The surface that the binder covers on adenosylcobinamide-phosphate guanylyltransferase from Bacillota is built largely from strands and loops, with part of a helix alongside. It offers hydrophobic side chains, exposed backbone and a scattering of charges. The binder is a 69-residue minibinder with three helices. All structures and binding effects here come from computation rather than experiment.

The target sequence is: MDLIIGGAYQGKLTLAAQEYGLTPEDICDLAADDPVPGVRCYIHLEELTRRQEDTESYLPLLAAAEVVIAREIGSGVVPMDAGERAWRERHGRLLRQLAQQAGSVRRVFCGLTEVLK

The starting design is: SPEVFEAIYELFAEFFERNGINLSEAELRERFVEFYEIFLAEVPPEDITPEDVKDYLGALNAFRDAVKS

Backbone model:
């Protein structure tokens, strides 16, 4: 499994679709659906972690994909809402677990692709 | 404010320098426009501070370090 991270609107899906030869049928949008067996590409991982407290149970299905695309959530001026803080912790934890299992990790940042692993 | 903008630009330039990424001055300015637009999409313009940018870039570096460990 390969992991592609970065901020919103960084062209992560366009990059992955070209590199892995993806069609719309290959993509599971985690904003709308939960992980299932046989998915080639997951997008919007941050939407799964926002709605699910136990995202770690999905780790086997996520790691079985060819590519997982996720937003990298950094520090910023964020409200002190306890729910938002908990989400950031869940998402960051899942990203680190995926990165440990990934064969490659890339970051798209300001039009540049950085190889992290 | 011009002072805040300049401070943020310097943090951005230091991020690339620290990571061994050599950009021309023109490339750096072009990338900074994209960075600023990304940050504005996540934070209201009046709330952007140099400390928030420093924390954001610091988190990017921390994740990189964790992946390589």
């Amino acid at each position: 499994m390969d992991l592609i991270i970065g901020g919103a609107y960084q062209g992560k899906l366009t990059l992955a679709a070209q590199e892995y030869g993806l069609t719309p049928e290959d993509i599971c949008d985690l904003a709308a659906d939960d992980p299932v067996p046989g998915v080639r590409c997951y997008i919007h991982l941050e939407e799964l972690t926002r709605r699910q407290e136990d995202t770690e149970s999905y780790l086997p299905l996520l790691a079985a994909a060819e590519v997982v695309i996720a937003r990298e959530i950094g520090s910023g001026v964020v409200p002190m809402d306890a729910g938002e803080r908990a989400w950031r912790e869940r998402h960051g934890r899942l990203l680190r677990q995926l990165a440990q299992q990934a064969g490659s990790v890339r970051r798209v940042f300001c039009g540049l692709t950085e190889v992290l692993k | 404010s011009p002072e805040v903008f300049e401070a943020i630009y310097e943090l951005f330039a230091e991020f690339f320098e620290r990571n061994g990424i050599n950009l021309s001055e023109a490339e750096l300015r072009e990338r900074f426009v994209e960075f600023y637009e990304i940050f504005l999409a996540e934070v209201p313009p009046e709330d952007i501070t140099p400390e928030d940018v420093k924390d954001y870039l610091g988190a990017l570096n921390a994740f990189r370090d964790a992946v390589k460990s």

At the outset, phenylalanines from the binder's first two helices gather around the target's Phe109, while helix 3 lies against the target's Arg107, Glu114 and Leu116. Each trial alters the incumbent, the best design so far, and is compared with it.

What happens with Phe12Leu, which shrinks a helix 1 residue resting on the target's Phe109 and Cys110? Predicted binding is essentially unchanged, and the starting design stays. Leu12 touches only Phe109, but the binder's Phe16 now reaches Cys110, which may make up for the smaller side chain.

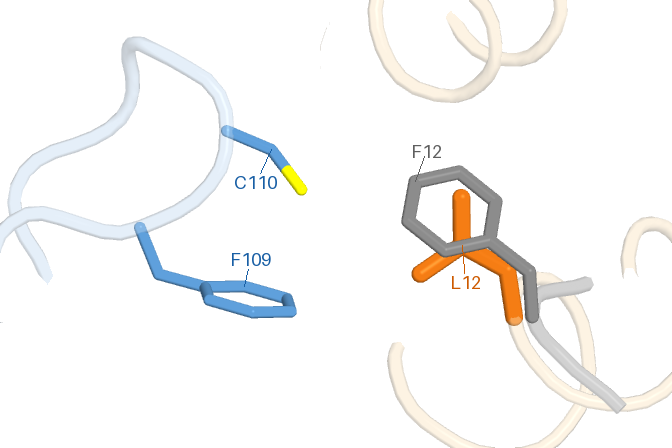
Phe12Leu is shown with the old side chain in gray, the new one in orange, and the target's Phe109 and Cys110 in blue. In every panel, a dashed line is a polar contact in that particular model; some don't hold up in repeat predictions, and the text doesn't count them.

How does Phe35Leu fare in helix 2, where the ring meets the same two target residues? It ranks about level and is not kept. Leu35 holds Phe109 and lets go of Cys110, while the binder's Glu42 and Tyr56 pick up the target's Val77 and Phe109, respectively. A hydrophobic side chain without a ring seems sufficient here.

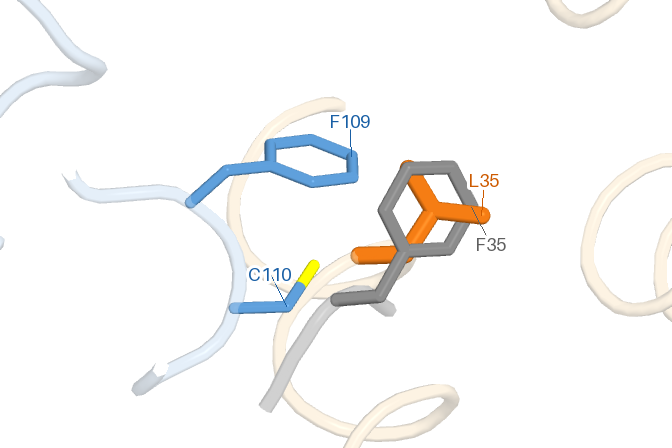
Phe35Leu is shown beside the target's Phe109 and Cys110.

Ala59, in the binder's helix 3, only grazes the target's Gly74 and Ser75, so what does Ala59Asn do? Predicted binding stays about the same, and alanine remains. Asn59 forms a hydrogen bond to Ser75, which perhaps only repays the cost of taking both polar groups away from water.

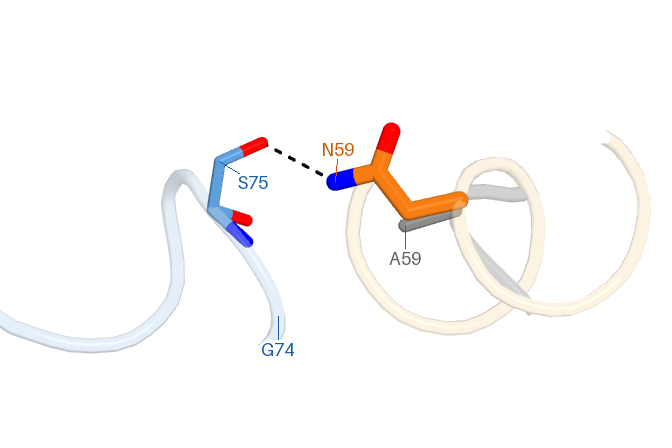
Ala59Asn is shown near the target's Gly74 and Ser75.

What of Asp47Leu, at a binder loop position with no lasting hold on the target? There is no clear change in predicted binding, and the incumbent stands. Leu47 settles on the target's Val78, and the binder's Tyr56 reaches the neighboring Val77. These added contacts bring no evident benefit.

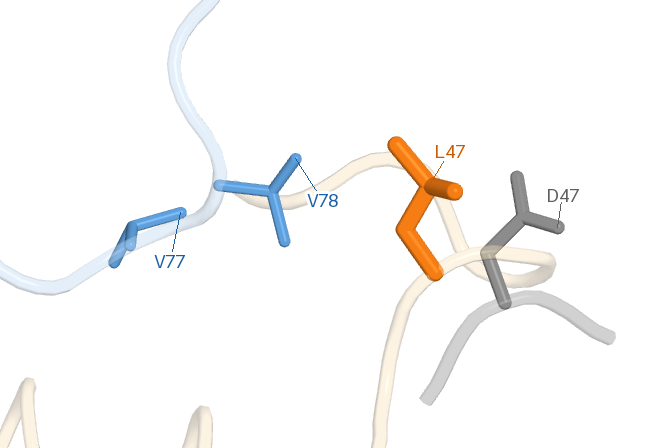
Asp47Leu is shown with the target's Val77 and Val78.

How does the design respond to Asp52Tyr, replacing a helix 3 acid that lies against the target's Val77? Predicted binding is stronger, and this variant becomes the incumbent. Tyr52 rests on the target's Val78, while the binder's Val43 parts from Val77. An aromatic ring probably suits this greasy stretch of loop better than a carboxylate, which prefers to stay hydrated.

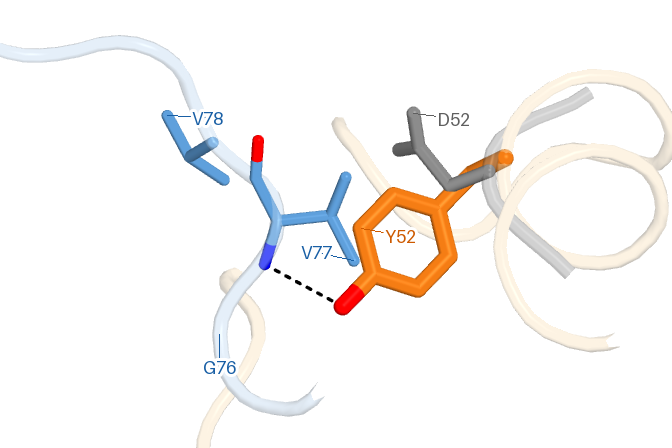
Asp52Tyr is shown against the target's Gly76, Val77 and Val78.

Farther along helix 3, the incumbent's Arg64 leans on the target's Leu116. What follows from Arg64Tyr? Predicted binding is much weaker, and arginine stays. The variant cannot be placed reliably on the target, so there are no new contacts to interpret. A rigid, neutral ring may be a poor stand-in for a flexible, positive side chain.

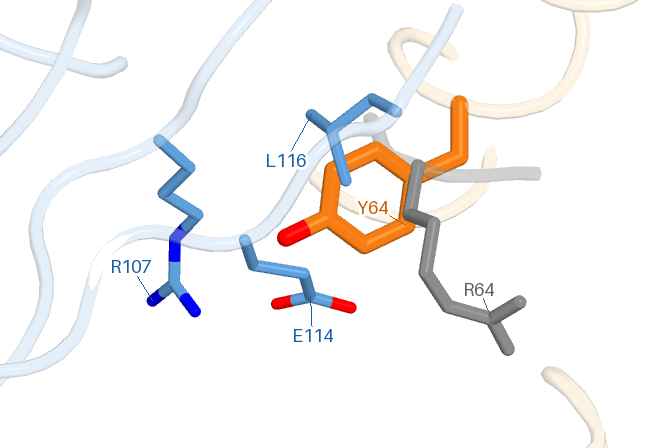
Arg64Tyr is shown with the target's Arg107, Glu114 and Leu116.

What about Phe35Leu/Lys68Gln, changing both the helix 2 ring on the target's Phe109 and Cys110 and a helix 3 lysine on its Leu116? The pair ranks higher, and both substitutions are carried forward. Leu35 keeps both of its partners, and Gln68 hydrogen bonds to the backbone of Leu116. The binder's Ile38 and Leu57 also join in on Phe109, with Ile38 touching the target's Gln10 as well. The new hydrogen bond and the repacking may each help. Phe35Leu alone is neutral in the starting design, but neither substitution is tested singly in this background, so the credit belongs to the pair.

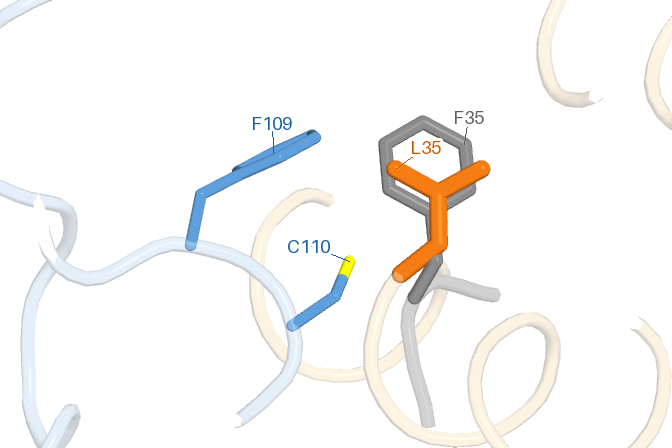
Phe35Leu is shown next to the target's Phe109 and Cys110.

The binder's Phe39, in helix 2, has no consistent partner on the target. What does Phe39Glu bring? Predicted binding is greatly improved, and the variant takes over as incumbent. Glu39 lies along the target's Phe109 and hydrogen bonds to the backbone of Cys110, although the binder's Ile38 leaves Phe109 and its Tyr52 leaves the target's Gly76. A plausible reading is that a slender side chain with a charged tip fits beside this loop, where a phenyl ring has nothing to offer the exposed backbone.

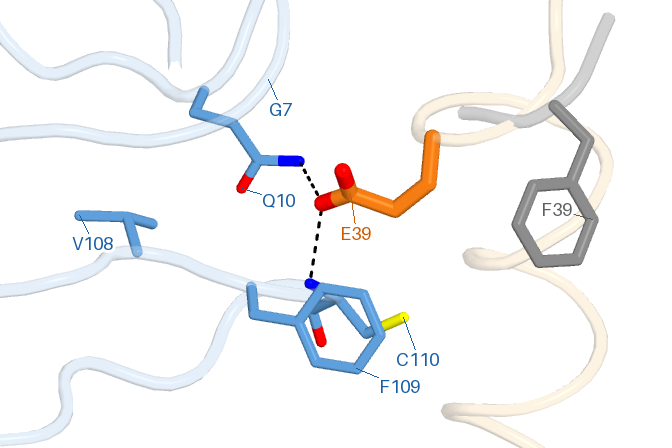
Phe39Glu is shown with the old binder laid onto the new pose, near the target's Gln10, Phe109 and Cys110.

What comes of Asp55Asn, which removes a charge from a helix 3 position that makes no regular target contact? The ranking hardly moves, and aspartate is retained. Asn55 merely brushes the target's Ser75 and Gly76, and the binder's Ile21 gains a contact with the target's Glu114. Position 55 seems too peripheral for this change to matter.

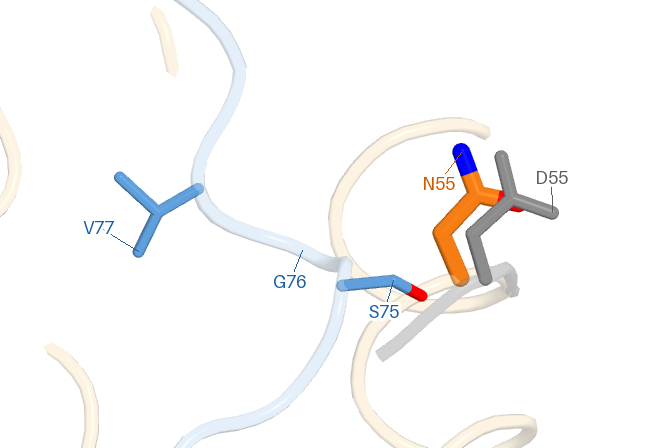
Asp55Asn is shown near the target's Ser75, Gly76 and Val77.

In the binder's helix 2, Val33 makes no sustained target contact and Ile38 touches the target's Gln10. Where does Val33Pro/Ile38Tyr rank? It ranks far lower and is discarded. Tyr38 meets the target's Tyr9 and Cys110, Pro33 remains unengaged, and the binder's Arg64 adds packing against Glu114 on the target. However, the binder's Phe12 and Arg31 both lose Cys110, including the arginine's hydrogen bond to its backbone. Proline may distort the helix, or tyrosine may crowd the loop, and this trial cannot separate the two.

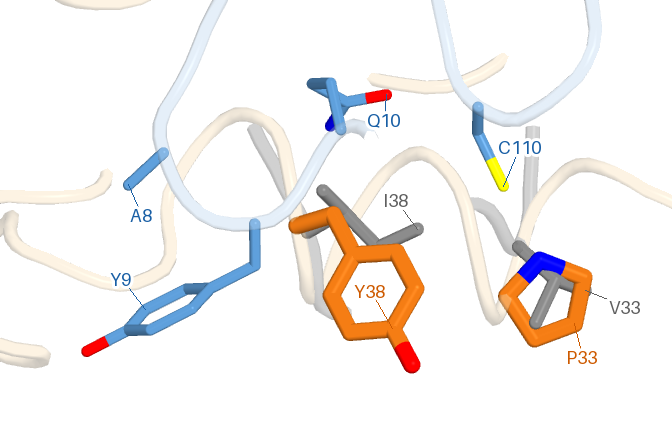
Val33Pro/Ile38Tyr is shown with the target's Ala8, Tyr9, Gln10 and Cys110.

What does Glu39Thr do, given that the glutamate touches the target's Phe109 and bonds to the Cys110 backbone? It is predicted to weaken binding sharply, so Glu39 stays. Thr39 finds no stable contact. The binder's Phe12 and Phe16 lose the target's Cys110 and Leu112, respectively, and its Glu34 loses a hydrogen bond to the target's Gly111 backbone. Threonine is probably too short to span the gap, and its branched side chain is less at home in a helix.

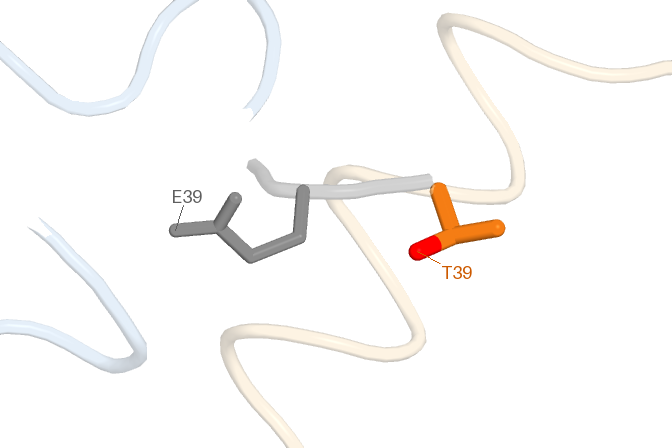
Glu39Thr is shown with the old binder laid onto the new pose and no target residue near enough to draw.

In the present incumbent, Arg64 forms a salt bridge with the target's Glu114 as well as touching Leu116. How does Arg64Tyr fare in this setting? Predicted binding is greatly reduced, and the incumbent holds. Tyr64 still meets Leu116 but cannot form the salt bridge. The binder's Tyr52 gains the target's Gly76, while its Tyr56 loses Gly74. Both trials at this position suggest that a flexible, positive side chain near Glu114 supplies something a ring cannot.

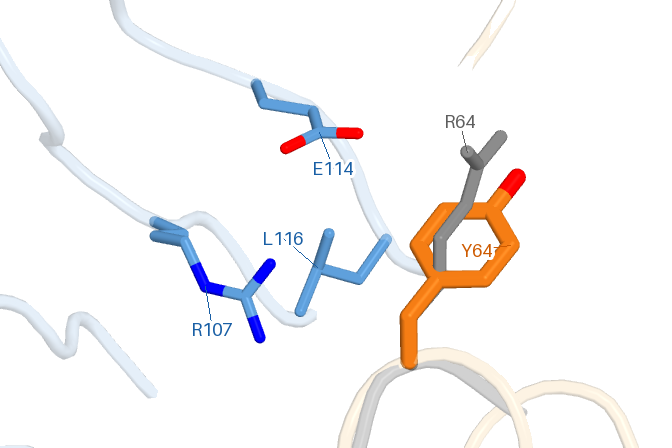
Arg64Tyr is shown among the target's Arg107, Glu114 and Leu116.

What is the effect of Phe63Leu, where the helix 3 ring nestles among the target's Ile5, Leu95, Arg96 and Leu116? Predicted binding is weaker, and phenylalanine is kept. Leu63 retains all those partners except Leu95. The binder's Ala66 gains Arg96, but its Tyr56 slips off the target's Gly74 and its Gln68 loses the bond to the Leu116 backbone. Leucine likely fills this hollow less completely.

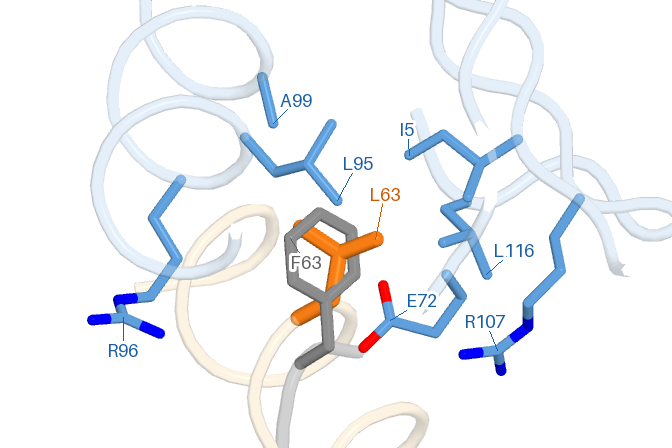
Phe63Leu is shown amid target residues including Ile5, Leu95, Arg96 and Leu116.

And what of Glu39Tyr, which puts a ring with a hydroxyl where glutamate meets the target's Phe109 and the Cys110 backbone? The variant ranks much lower and is dropped. Yet Tyr39 touches the target's Gly7, Gln10, Phe109 and Cys110, keeps the backbone hydrogen bond and adds another to Gln10, while the binder's Leu35 loses Cys110. The contacts alone do not explain so large a fall. With phenylalanine, threonine and tyrosine all well behind, glutamate's combination of charge, reach and slimness may be what counts.

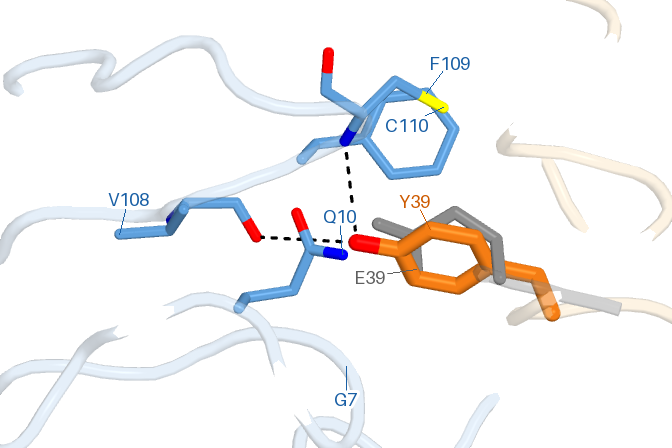
Glu39Tyr is shown beside the target's Gly7, Gln10, Phe109 and Cys110.

What happens when Phe16Tyr adds a hydroxyl to a helix 1 ring lying on the target's Phe109 and Leu112? Predicted binding is reduced, so Phe16 remains. Tyr16 keeps only Leu112, the binder's Phe12 also loses Phe109, and its Tyr56 leaves the target's Gly74. The binder's Glu39 gains contact with the target's Gly7 and a hydrogen bond to the Ala8 backbone. The hydroxyl may be awkward to bury, unsettling the hydrophobic cluster around Phe109.

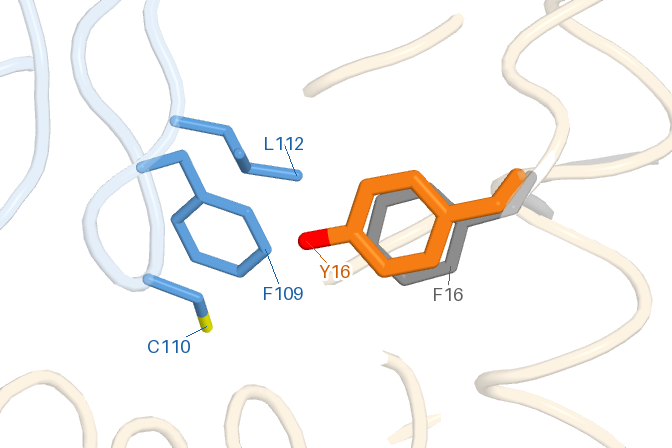
Phe16Tyr is shown with the target's Phe109, Cys110 and Leu112.

Ala66, in the binder's helix 3, just skims the target's Arg96, so how does Ala66Glu compare? Predicted binding is about the same, and the substitution is not adopted. Glu66 lies against Arg96 and forms a salt bridge with it. Water may compete well enough for these charges that pairing them yields little.

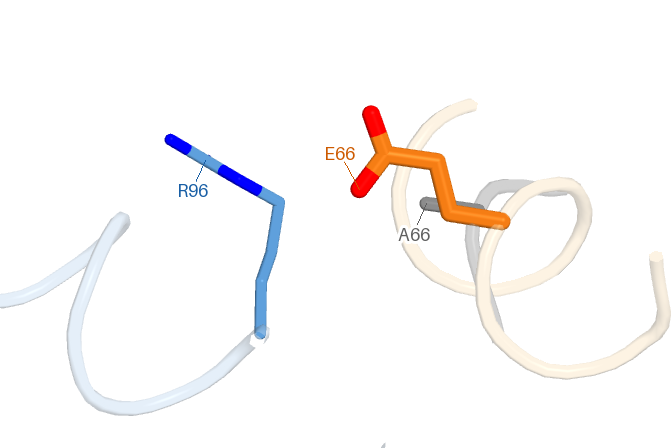
Ala66Glu is shown next to the target's Arg96.

What does Arg31His change, where the helix 2 arginine rests on the target's Cys110 and Leu112 and hydrogen bonds to the Cys110 backbone? It is predicted to weaken binding, and arginine is retained. His31 preserves the hydrogen bond and the Leu112 contact but no longer packs against Cys110. The longer side chain probably covers this loop better.

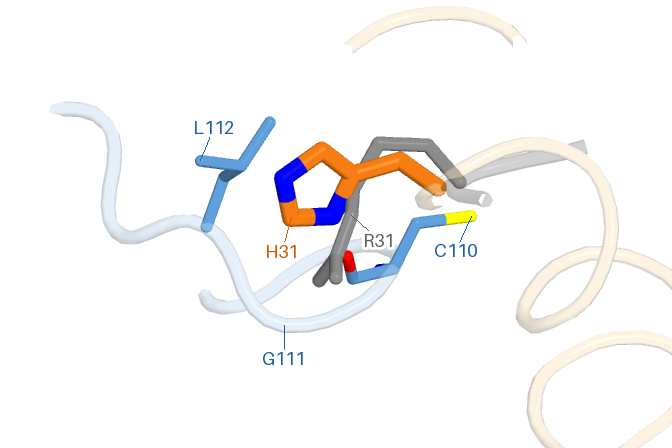
Arg31His is shown near the target's Cys110, Gly111 and Leu112.

The best design of the series carries Phe35Leu/Phe39Glu/Asp52Tyr/Lys68Gln. Its predicted binding is far stronger than that of the starting design, and its interface is modelled with confidence.

Its sequence is: SPEVFEAIYELFAEFFERNGINLSEAELRERFVELYEIELAEVPPEDITPEYVKDYLGALNAFRDAVQS

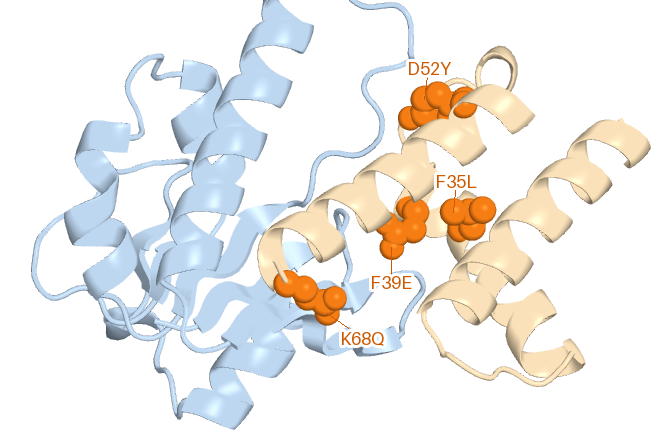
The whole final complex is shown with the target in pale blue, the binder in pale orange, and the side chains that differ from the start as orange spheres.

What, then, does this target want from a binder? The predictions favor a hydrophobic cluster around the target's Phe109, supplied here by the binder's Phe12, Phe15, Phe16, Leu35, Leu57 and Leu60. Leucine is tolerated at binder positions 12 and 35, while position 16 prefers phenylalanine to tyrosine. Beside this cluster, the binder's Arg31, Glu34 and Glu39 hydrogen bond to the target backbone at Cys110 and Gly111, with glutamate strongly preferred at position 39 and arginine ahead of histidine at 31.

Along the binder's helix 3, the predictions favor tyrosine at 52 against the target's Val78, a full aromatic ring at 63 among its Ile5, Leu95 and Leu116, and arginine at 64 near its Glu114. Glutamine at 68 is supported in company with Leu35. The changes to avoid are a short or aromatic side chain at 39, tyrosine at 16 or 64, smaller residues at 31 or 63, and proline at 33 combined with tyrosine at 38. Extra contacts from binder positions 47, 55, 59 and 66 leave predicted binding about where it is, so a new contact is not in itself evidence of a better design.